Target, an ABM domain-containing protein from Gammaproteobacteria: MGTCSEFAVFKVSKENIARVITLSESLFLEINALDKVIVFHEILQKTDNPEEICWHLIWSSEESVKLTAQKWTTFPSSKALESLVDEKRYYGHFIPLI

Starting antibody Fv, numbered sequentially along each chain: VH: EVQLVESGGGLVQPGGSLRLSCAASGFTLDDYIINWVRQAPGKGLEWVSWIYPPVDITYYADSVKGRFTISRDNAKNSLSLQMNSLRDEDTAVYYCAREYVAPSEDGTDVWGQGTTVTVSS VL: DIQMTQSPSSVSASVGDRVTITCRASQGISYGLAWYQQKPGKAPKFLIYANTNLASGVPSRFSGSGSGTDFTLTISSLQPEDFATYYCLQDRSSPYTFGGGTKVEIK

This is the structural model for those sequences.
């Protein structure tokens, strides 16, 4: 009730995938150290293109997504992560229908 | 006390090299993005590069890319900026700066006093 | 790269005046704008991050506003110690980019 799912798909060069995974985990910890707002995460790799990495996140609310966005530049892992992402292929947020 | 101290500036000929150091005290570099920023005489601030030491990732301004290398020094808790193929336009005061992290009690950045590089024939 | 256009390049004002400085980004930077103060011969001093948040120890007469591409630093009542050059910085995307600076001179 009130949760918000995020799917974000990035293109990441093969040599950077391990660093992107490390930075993603660090970022989720940095965010949750302020307020515990990411209640679930998975980091996934596309089966037919290993350079496509997906975040599947569940946020406690849509408002938590907005408030975290306002603080984005305060998370050092976010800036480092973005420097390694070649392309953002998808970014979307969803609320449950059931 | 939280401090950054730059050193290694000097006079160098065009095409030459110079290595700057940035030493941190009162905190560890491992939690922060560290920036190099320069200021040519009578000019504004120009961002040069950053390093994020936990994963050893760097980023450079186009004006220095391929010529400058920022790295963690073997001496603990310090960084260096190797500057090669120096040009007249690289003449500046060079600052290292710890990037802010909020929310925290030290949610401000920290700057060194700067070190002067002069590239002149 | 994101270009930052800062204006005015200089302003001359009296103690007690309200001073307004603007920066415009060439593309949207959301909440990634910082402001710095620099006095002659000194390193820059951090004033504002993420558009509107005062850095630790910064007097409340300083405020930041704006989002997207248009940003403003306001000094509500200019003090003698506010003589300095002010810079905006976008740190939303790398490479980071500074504005050209605004020199504030006390009459």
């Amino acid at each position: 009730m009130g949760t918000c799912s995020e799917f974000a798909v990035f293109k990441v060069s093969k040599e950077n995938i391990a660093r992107v995974i490390t930075l993603s985990e660090s970022l989720f910890l940095e965010i949750n150290a302020l307020d515990k707002v990411i209640v679930f995460h998975e980091i996934l790799q596309k089966t037919d293109n290993p350079e496509e990495i997906c975040w599947h996140l569940i946020w406690s609310s849509e408002e938590s997504v907005k408030l975290t966005a306002q603080k984005w530049t305060t998370f050092p892992s976010s800036k480092a992560l973005e420097s390694l992402v070649d392309e953002k292929r998808y970014y979307g947020h969803f609320i449950p229908l059931i | 006390e939280v401090q950054l101290v730059e050193s290694g500036g000097g006079l160098v000929q065009p095409g030459g090299s110079l290595r700057l150091s940035c030493a941190a005290s009162g905190f560890t570099l491992d939690d922060y993005i560290i920036n190099w920023v320069r200021q040519a005489p009578g000019k504004g601030l120009e961002w040069v590069s950053w390093i994020y030491p936990p994963v050893d990732i760097t980023y450079y301004a186009d004006s220095v890319k391929g010529r400058f290398t920022i790295s963690r020094d073997n001496a603990k808790n310090s960084l260096s900026l190797q500057m090669n193929s120096l040009r007249d336009e690289d003449t500046a005061v060079y600052y290292c700066a710890r990037e802010y992290v909020a929310p925290s009690e030290d949610g401000t950045d920290v700057w060194g006093q700067g070190t002067t590089v002069t590239v002149s024939s | 790269d994101i270009q930052m256009t800062q204006s005015p390049s200089s302003v001359s004002a009296s103690v007690g005046d309200r001073v307004t400085i603007t920066c415009r980004a060439s593309q949207g930077i959301s909440y990634g704008l910082a402001w710095y103060q620099q006095k002659p011969g000194k390193a820059p001093k951090f004033l504002i991050y993420a558009n509107t948040n005062l850095a630790s120890g910064v007097p409340s007469r300083f405020s930041g506003s704006g989002s997207g591409t248009d940003f403003t630093l306001t000094i509500s009542s200019l003090q003698p110690e506010d003589f300095a050059t002010y810079y905006c910085l976008q740190d939303r995307s790398s490479p980071y980019t500074f504005g050209g600076g605004t020199k504030v001179e006390i009459k």

All structures and all changes in binding were computed, and none was checked by experiment.

## Variant 1

Heavy alanine 102 in CDR-H3, which rested on target Thr74, was mutated to arginine, and light tyrosine 31 in CDR-L1, which touched target Gln70, to serine. Predicted affinity fell sharply, and no reliable pose emerged. Arginine may have crowded the site, or serine may have lost the aromatic contact, but the effects were not separated. The starting design remained the parent.

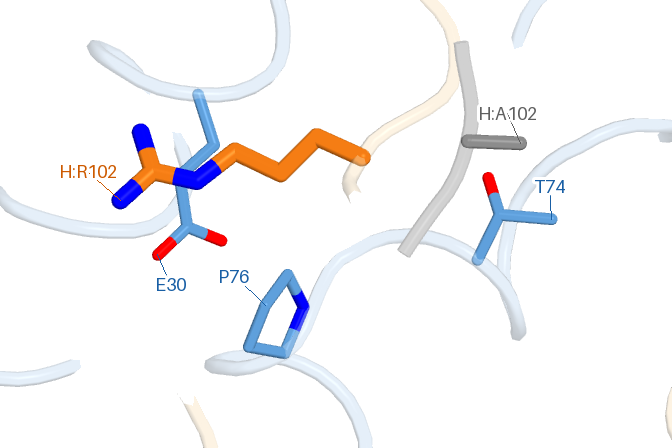
Heavy alanine 102 to arginine near target Glu30, Thr74 and Pro76, with the old side chain gray, the new one orange and target residues blue. Dashes in these pictures mark polar contacts in a single prediction; a bond that most other predictions lack is treated as absent in the text.

## Variant 2

Light arginine 92 in CDR-L3, which lay against target Thr73 and formed a salt bridge with target Glu82, was mutated to glutamate. The variant was a much poorer predicted binder and could not be placed with confidence. Reversing the charge probably turned attraction to Glu82 into repulsion.

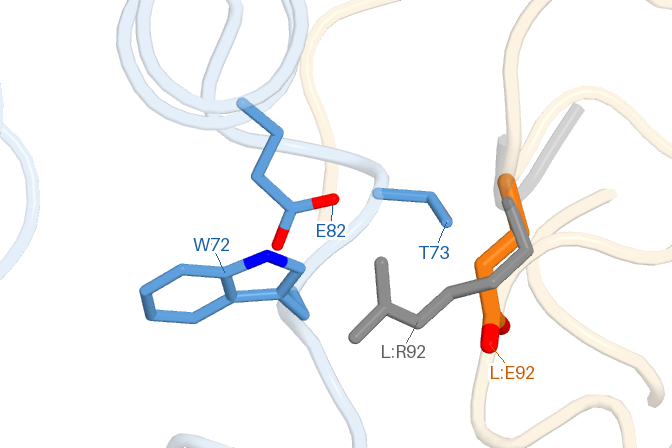
Light arginine 92 to glutamate, overlaid on the parent's pose, with target Trp72, Thr73 and Glu82.

## Variant 3

Light arginine 92, the partner of target Thr73 and Glu82, was next mutated to tyrosine. The predicted effect was strongly negative, and the pose was uncertain. Tyrosine is large but neutral, suggesting that bulk could not substitute for the salt bridge.

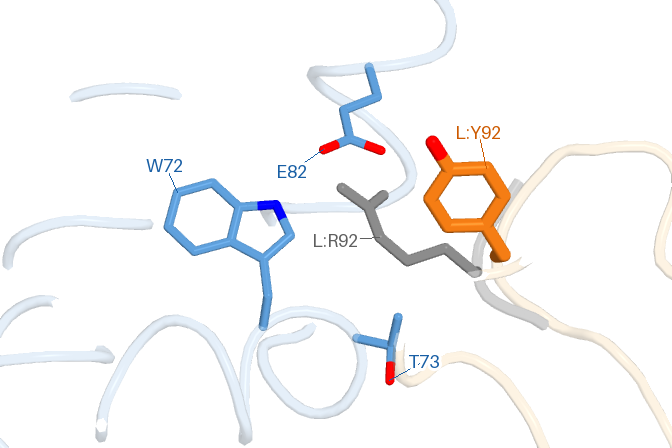
Light arginine 92 to tyrosine, with target Trp72, Thr73 and Glu82.

## Variant 4

Heavy valine 55 in CDR-H2, in contact with target Leu23, was mutated to lysine. This was expected to reduce affinity greatly, and it gave no dependable complex. Lysine likely suited neither the nonpolar leucine nor the positive charge of nearby target Arg19.

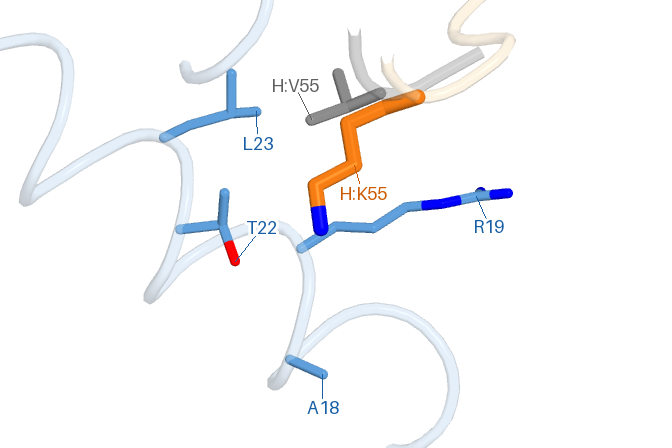
Heavy valine 55 to lysine, overlaid on the parent's pose, with target Ala18, Arg19, Thr22 and Leu23.

## Variant 5

Light glycine 32 in CDR-L1, which only grazed target Thr73, was mutated to leucine. Predicted affinity fell steeply, leaving the binding mode unresolved. There may have been no room for leucine, or the loop may have needed the backbone freedom of glycine.

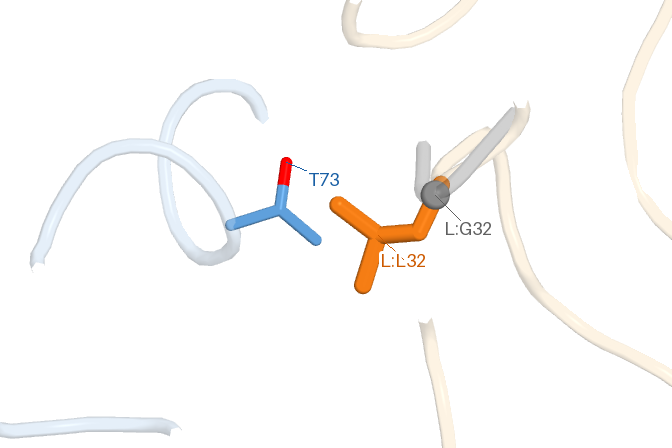
Light glycine 32 to leucine, overlaid on the parent's pose, with target Thr73.

## Variant 6

Heavy tyrosine 100 in CDR-H3, which touched target Thr74, was mutated to glutamine, and light arginine 92, paired with target Glu82, to histidine. The result was a far poorer predicted binder with no trustworthy pose. Histidine, shorter and mostly neutral, probably lost the salt bridge, although removing the tyrosine ring could also have contributed.

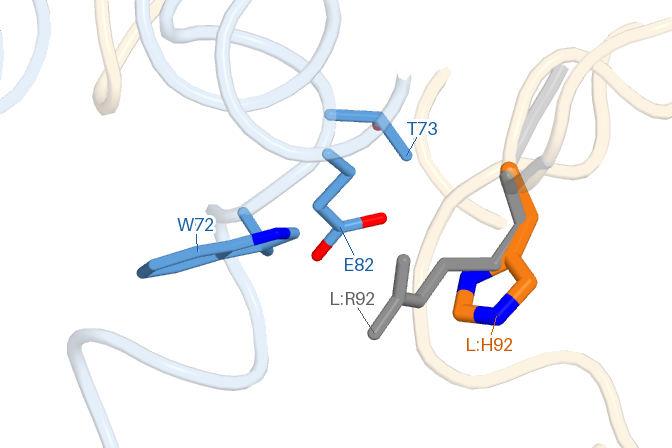
Light arginine 92 to histidine, overlaid on the parent's pose, with target Trp72, Thr73 and Glu82.

## Variant 7

Heavy tyrosine 52 in CDR-H2, whose ring spanned target Leu23, Pro76 and Ala80, was mutated to aspartate. The predicted effect was severely negative, and new contacts could not be assigned. A short carboxylate would cover little of this nonpolar patch and would be costly to bury there.

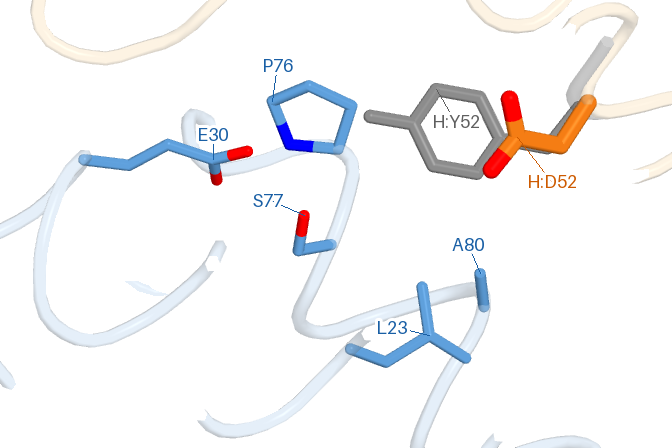
Heavy tyrosine 52 to aspartate, overlaid on the parent's pose, with target Leu23, Glu30, Pro76, Ser77 and Ala80.

## Variant 8

Heavy isoleucine 57 in CDR-H2, which met target Arg19 and Leu84, was mutated to valine, and heavy proline 103 in CDR-H3, which met target Leu34, to threonine. Predicted affinity rose, and both mutations passed into the new parent.

Each position kept its partners. Elsewhere, heavy Trp50 gained a contact with target Lys79, while heavy Tyr100 lost its contact with target Thr74. A smaller side chain or a less rigid loop may have let the interface settle differently, but neither mutation was tested alone.

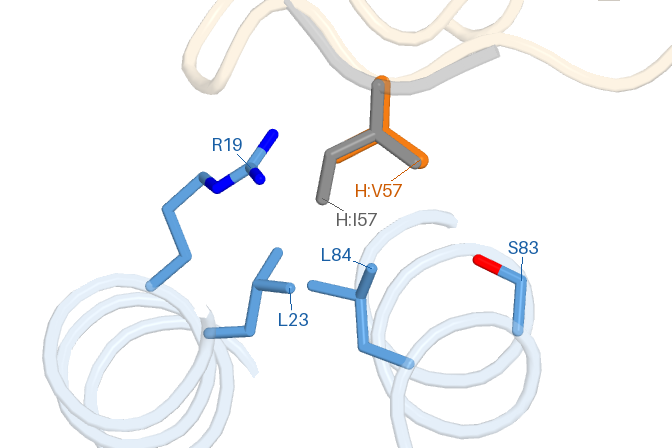
Heavy isoleucine 57 to valine, with target Arg19, Leu23, Ser83 and Leu84.

## Variant 9

Heavy valine 101 in CDR-H3, which brushed target Thr74 and Pro76, was mutated to leucine, and light aspartate 91 in CDR-L3, salt-bridged to target Lys79, to tyrosine. Predicted affinity fell far below that of the new parent, with no convincing pose. Lost charge pairing and added bulk at either position were plausible causes.

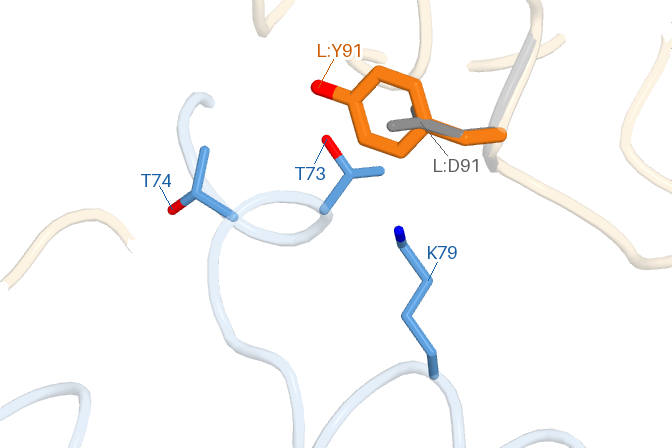
Light aspartate 91 to tyrosine, overlaid on the parent's pose, with target Thr73, Thr74 and Lys79.

## Variant 10

Light aspartate 91, paired with target Lys79, was mutated on its own to tryptophan. This was expected to reduce affinity substantially, and the complex could not be modelled reliably. One aromatic replacement here was thus enough for a large predicted loss, probably by removing a countercharge and crowding the lysine.

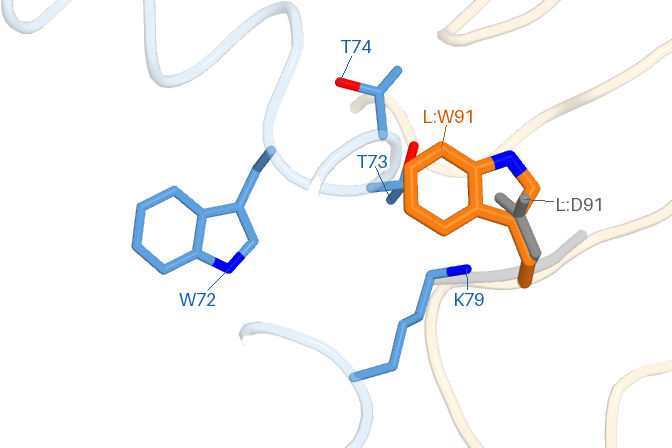
Light aspartate 91 to tryptophan, overlaid on the parent's pose, with target Trp72, Thr73, Thr74 and Lys79.

## Variant 11

Heavy isoleucine 33 in CDR-H1, which leaned on target Pro76 and Lys79, was mutated to valine. The variant was a better predicted binder and became the parent. Valine kept only the Pro76 contact, and heavy Tyr52 now reached target Ser77. Trimming one carbon may have eased crowding beside Lys79 and allowed the tyrosine to sit closer.

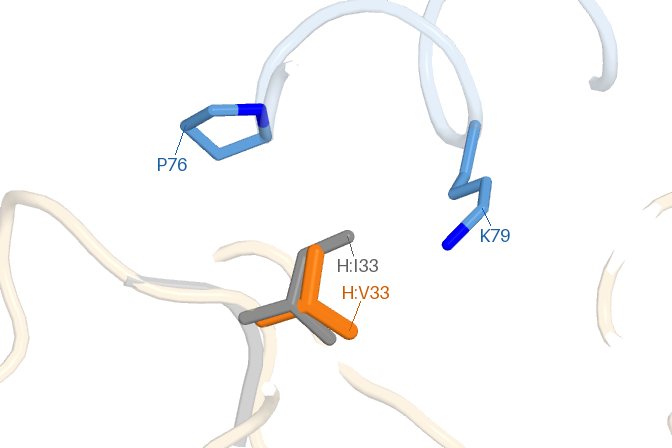
Heavy isoleucine 33 to valine, with target Pro76 and Lys79.

## Variant 12

Heavy valine 101, which in this parent sat against target Pro76, was mutated to serine. The mutation was expected to enhance affinity and was carried forward. Serine retained the proline contact, and heavy Thr103 gained one with target Glu30. A smaller, unbranched residue may have helped CDR-H3 fit the surface.

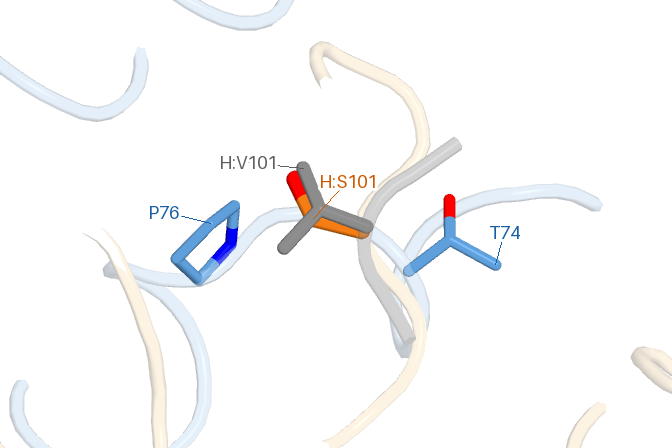
Heavy valine 101 to serine, with target Thr74 and Pro76.

## Variant 13

Heavy aspartate 31 in CDR-H1, in marginal contact with target Pro76, was mutated to asparagine. Predicted affinity was essentially unchanged, so the parent was kept. Asparagine was just as peripheral, suggesting that the charge mattered little here.

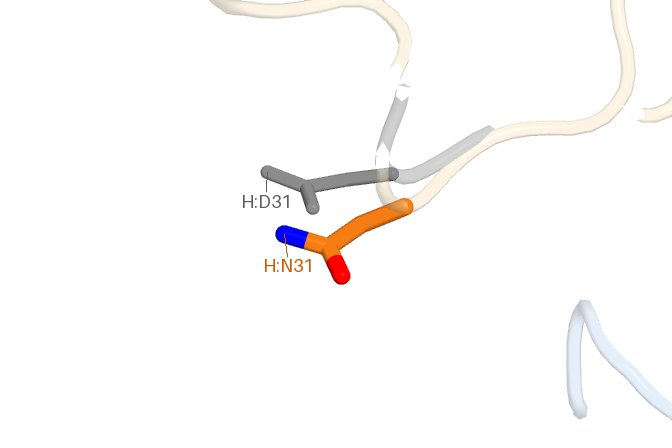
Heavy aspartate 31 to asparagine, with no target residue near enough to show.

## Variant 14

Heavy aspartate 106 in CDR-H3, which had no persistent contact with the target, was mutated to glutamate. The predicted effect was neutral, and the mutation was not adopted. The longer acid found no steady partner either, which probably explained the result.

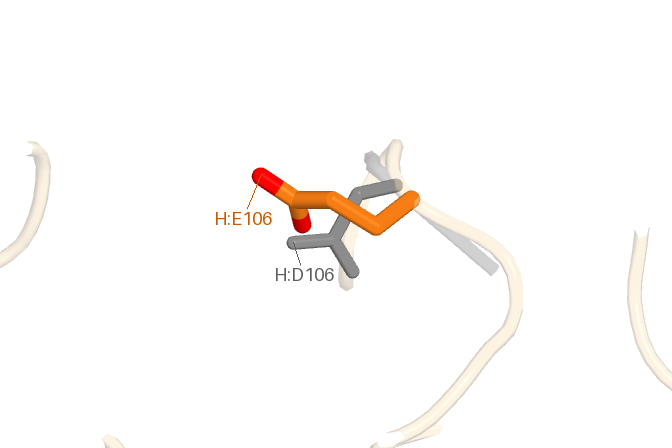
Heavy aspartate 106 to glutamate, with no target residue in drawing range.

## Variant 15

Heavy tryptophan 50 in CDR-H2, which covered target Lys79, Ala80 and Ser83, was mutated to glutamate. Predicted affinity fell sharply, and no credible pose remained. Any attraction to the lysine apparently could not replace the broad contact between the indole and the target helix.

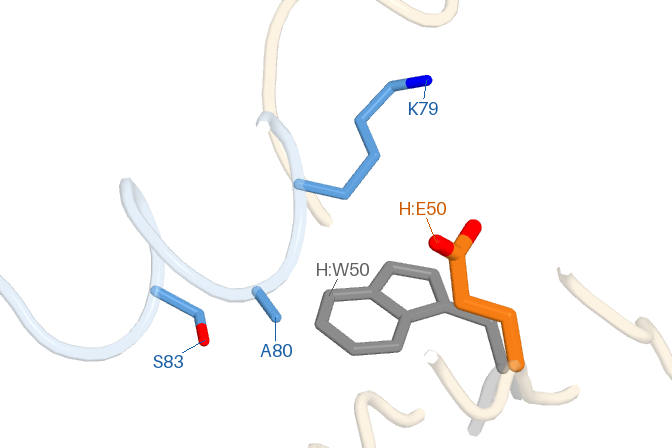
Heavy tryptophan 50 to glutamate, overlaid on the parent's pose, with target Lys79, Ala80 and Ser83.

## Variant 16

Heavy tryptophan 50, on the same three target residues, was then mutated to tyrosine. This too was a much poorer predicted binder with uncertain placement. An aromatic ring alone was insufficient, so the size and shape of the indole probably mattered.

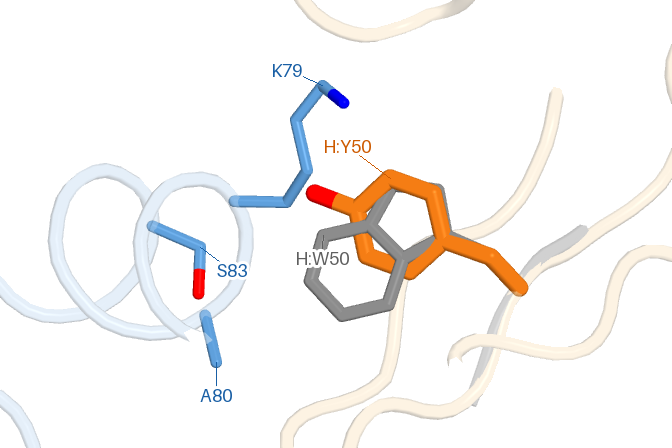
Heavy tryptophan 50 to tyrosine, overlaid on the parent's pose, with target Lys79, Ala80 and Ser83.

## Variant 17

Light tyrosine 96 in CDR-L3, which lay against target Lys79 and hydrogen-bonded to it, was mutated to leucine. Predicted affinity stayed about level, and the parent was retained. Leucine scarcely reached the lysine, and light Arg92 lost its contact with target Thr73. The contacts did not explain why these losses were tolerated.

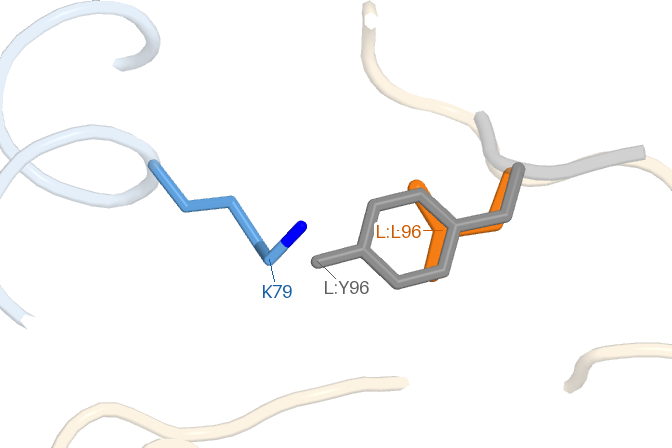
Light tyrosine 96 to leucine, with target Lys79.

## Final design

Variant 12 ranked highest and was a far better predicted binder than the start, with a confidently modelled interface. It carried heavy isoleucine 33 to valine, isoleucine 57 to valine, valine 101 to serine and proline 103 to threonine, with the light chain unchanged.

Final sequence: VH: EVQLVESGGGLVQPGGSLRLSCAASGFTLDDYVINWVRQAPGKGLEWVSWIYPPVDVTYYADSVKGRFTISRDNAKNSLSLQMNSLRDEDTAVYYCAREYSATSEDGTDVWGQGTTVTVSS VL: DIQMTQSPSSVSASVGDRVTITCRASQGISYGLAWYQQKPGKAPKFLIYANTNLASGVPSRFSGSGSGTDFTLTISSLQPEDFATYYCLQDRSSPYTFGGGTKVEIK

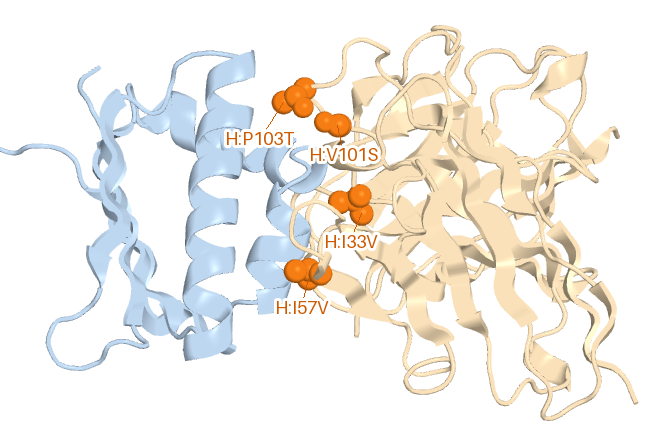
The final complex, with the target pale blue, the binder pale orange and side chains that differ from the start as orange spheres.

## What the predictions favored

The predictions favored large aromatics at heavy Trp50 and Tyr52, covering the target from Pro76 to Ser83, with Tyr52 also hydrogen-bonding to target Ser77. Compact, nonpolar heavy Val55 and Val57 suited the adjoining patch of target Arg19, Leu23 and Leu84. Charged replacements at heavy 50, 52 and 55 were strongly disfavored, as was tyrosine at heavy 50.

Opposite charges were favored at target Glu82, met by light Arg92, and at target Lys79, met by heavy Glu99, which was never varied. Every variant lacking light Arg92 was a far poorer predicted binder. Light Asp91 was preferred to a bulky aromatic, although its earlier salt bridge to Lys79 was not among the final contacts.

Near target Thr73 to Pro76, the predictions favored small residues: valine over isoleucine at heavy 33, serine over valine at heavy 101, and glycine over leucine at light 32. Heavy Ala102, whose backbone hydrogen-bonded to that of target Thr74, fitted this pattern but was never tested alone. At these positions, the predictions argued against adding bulk.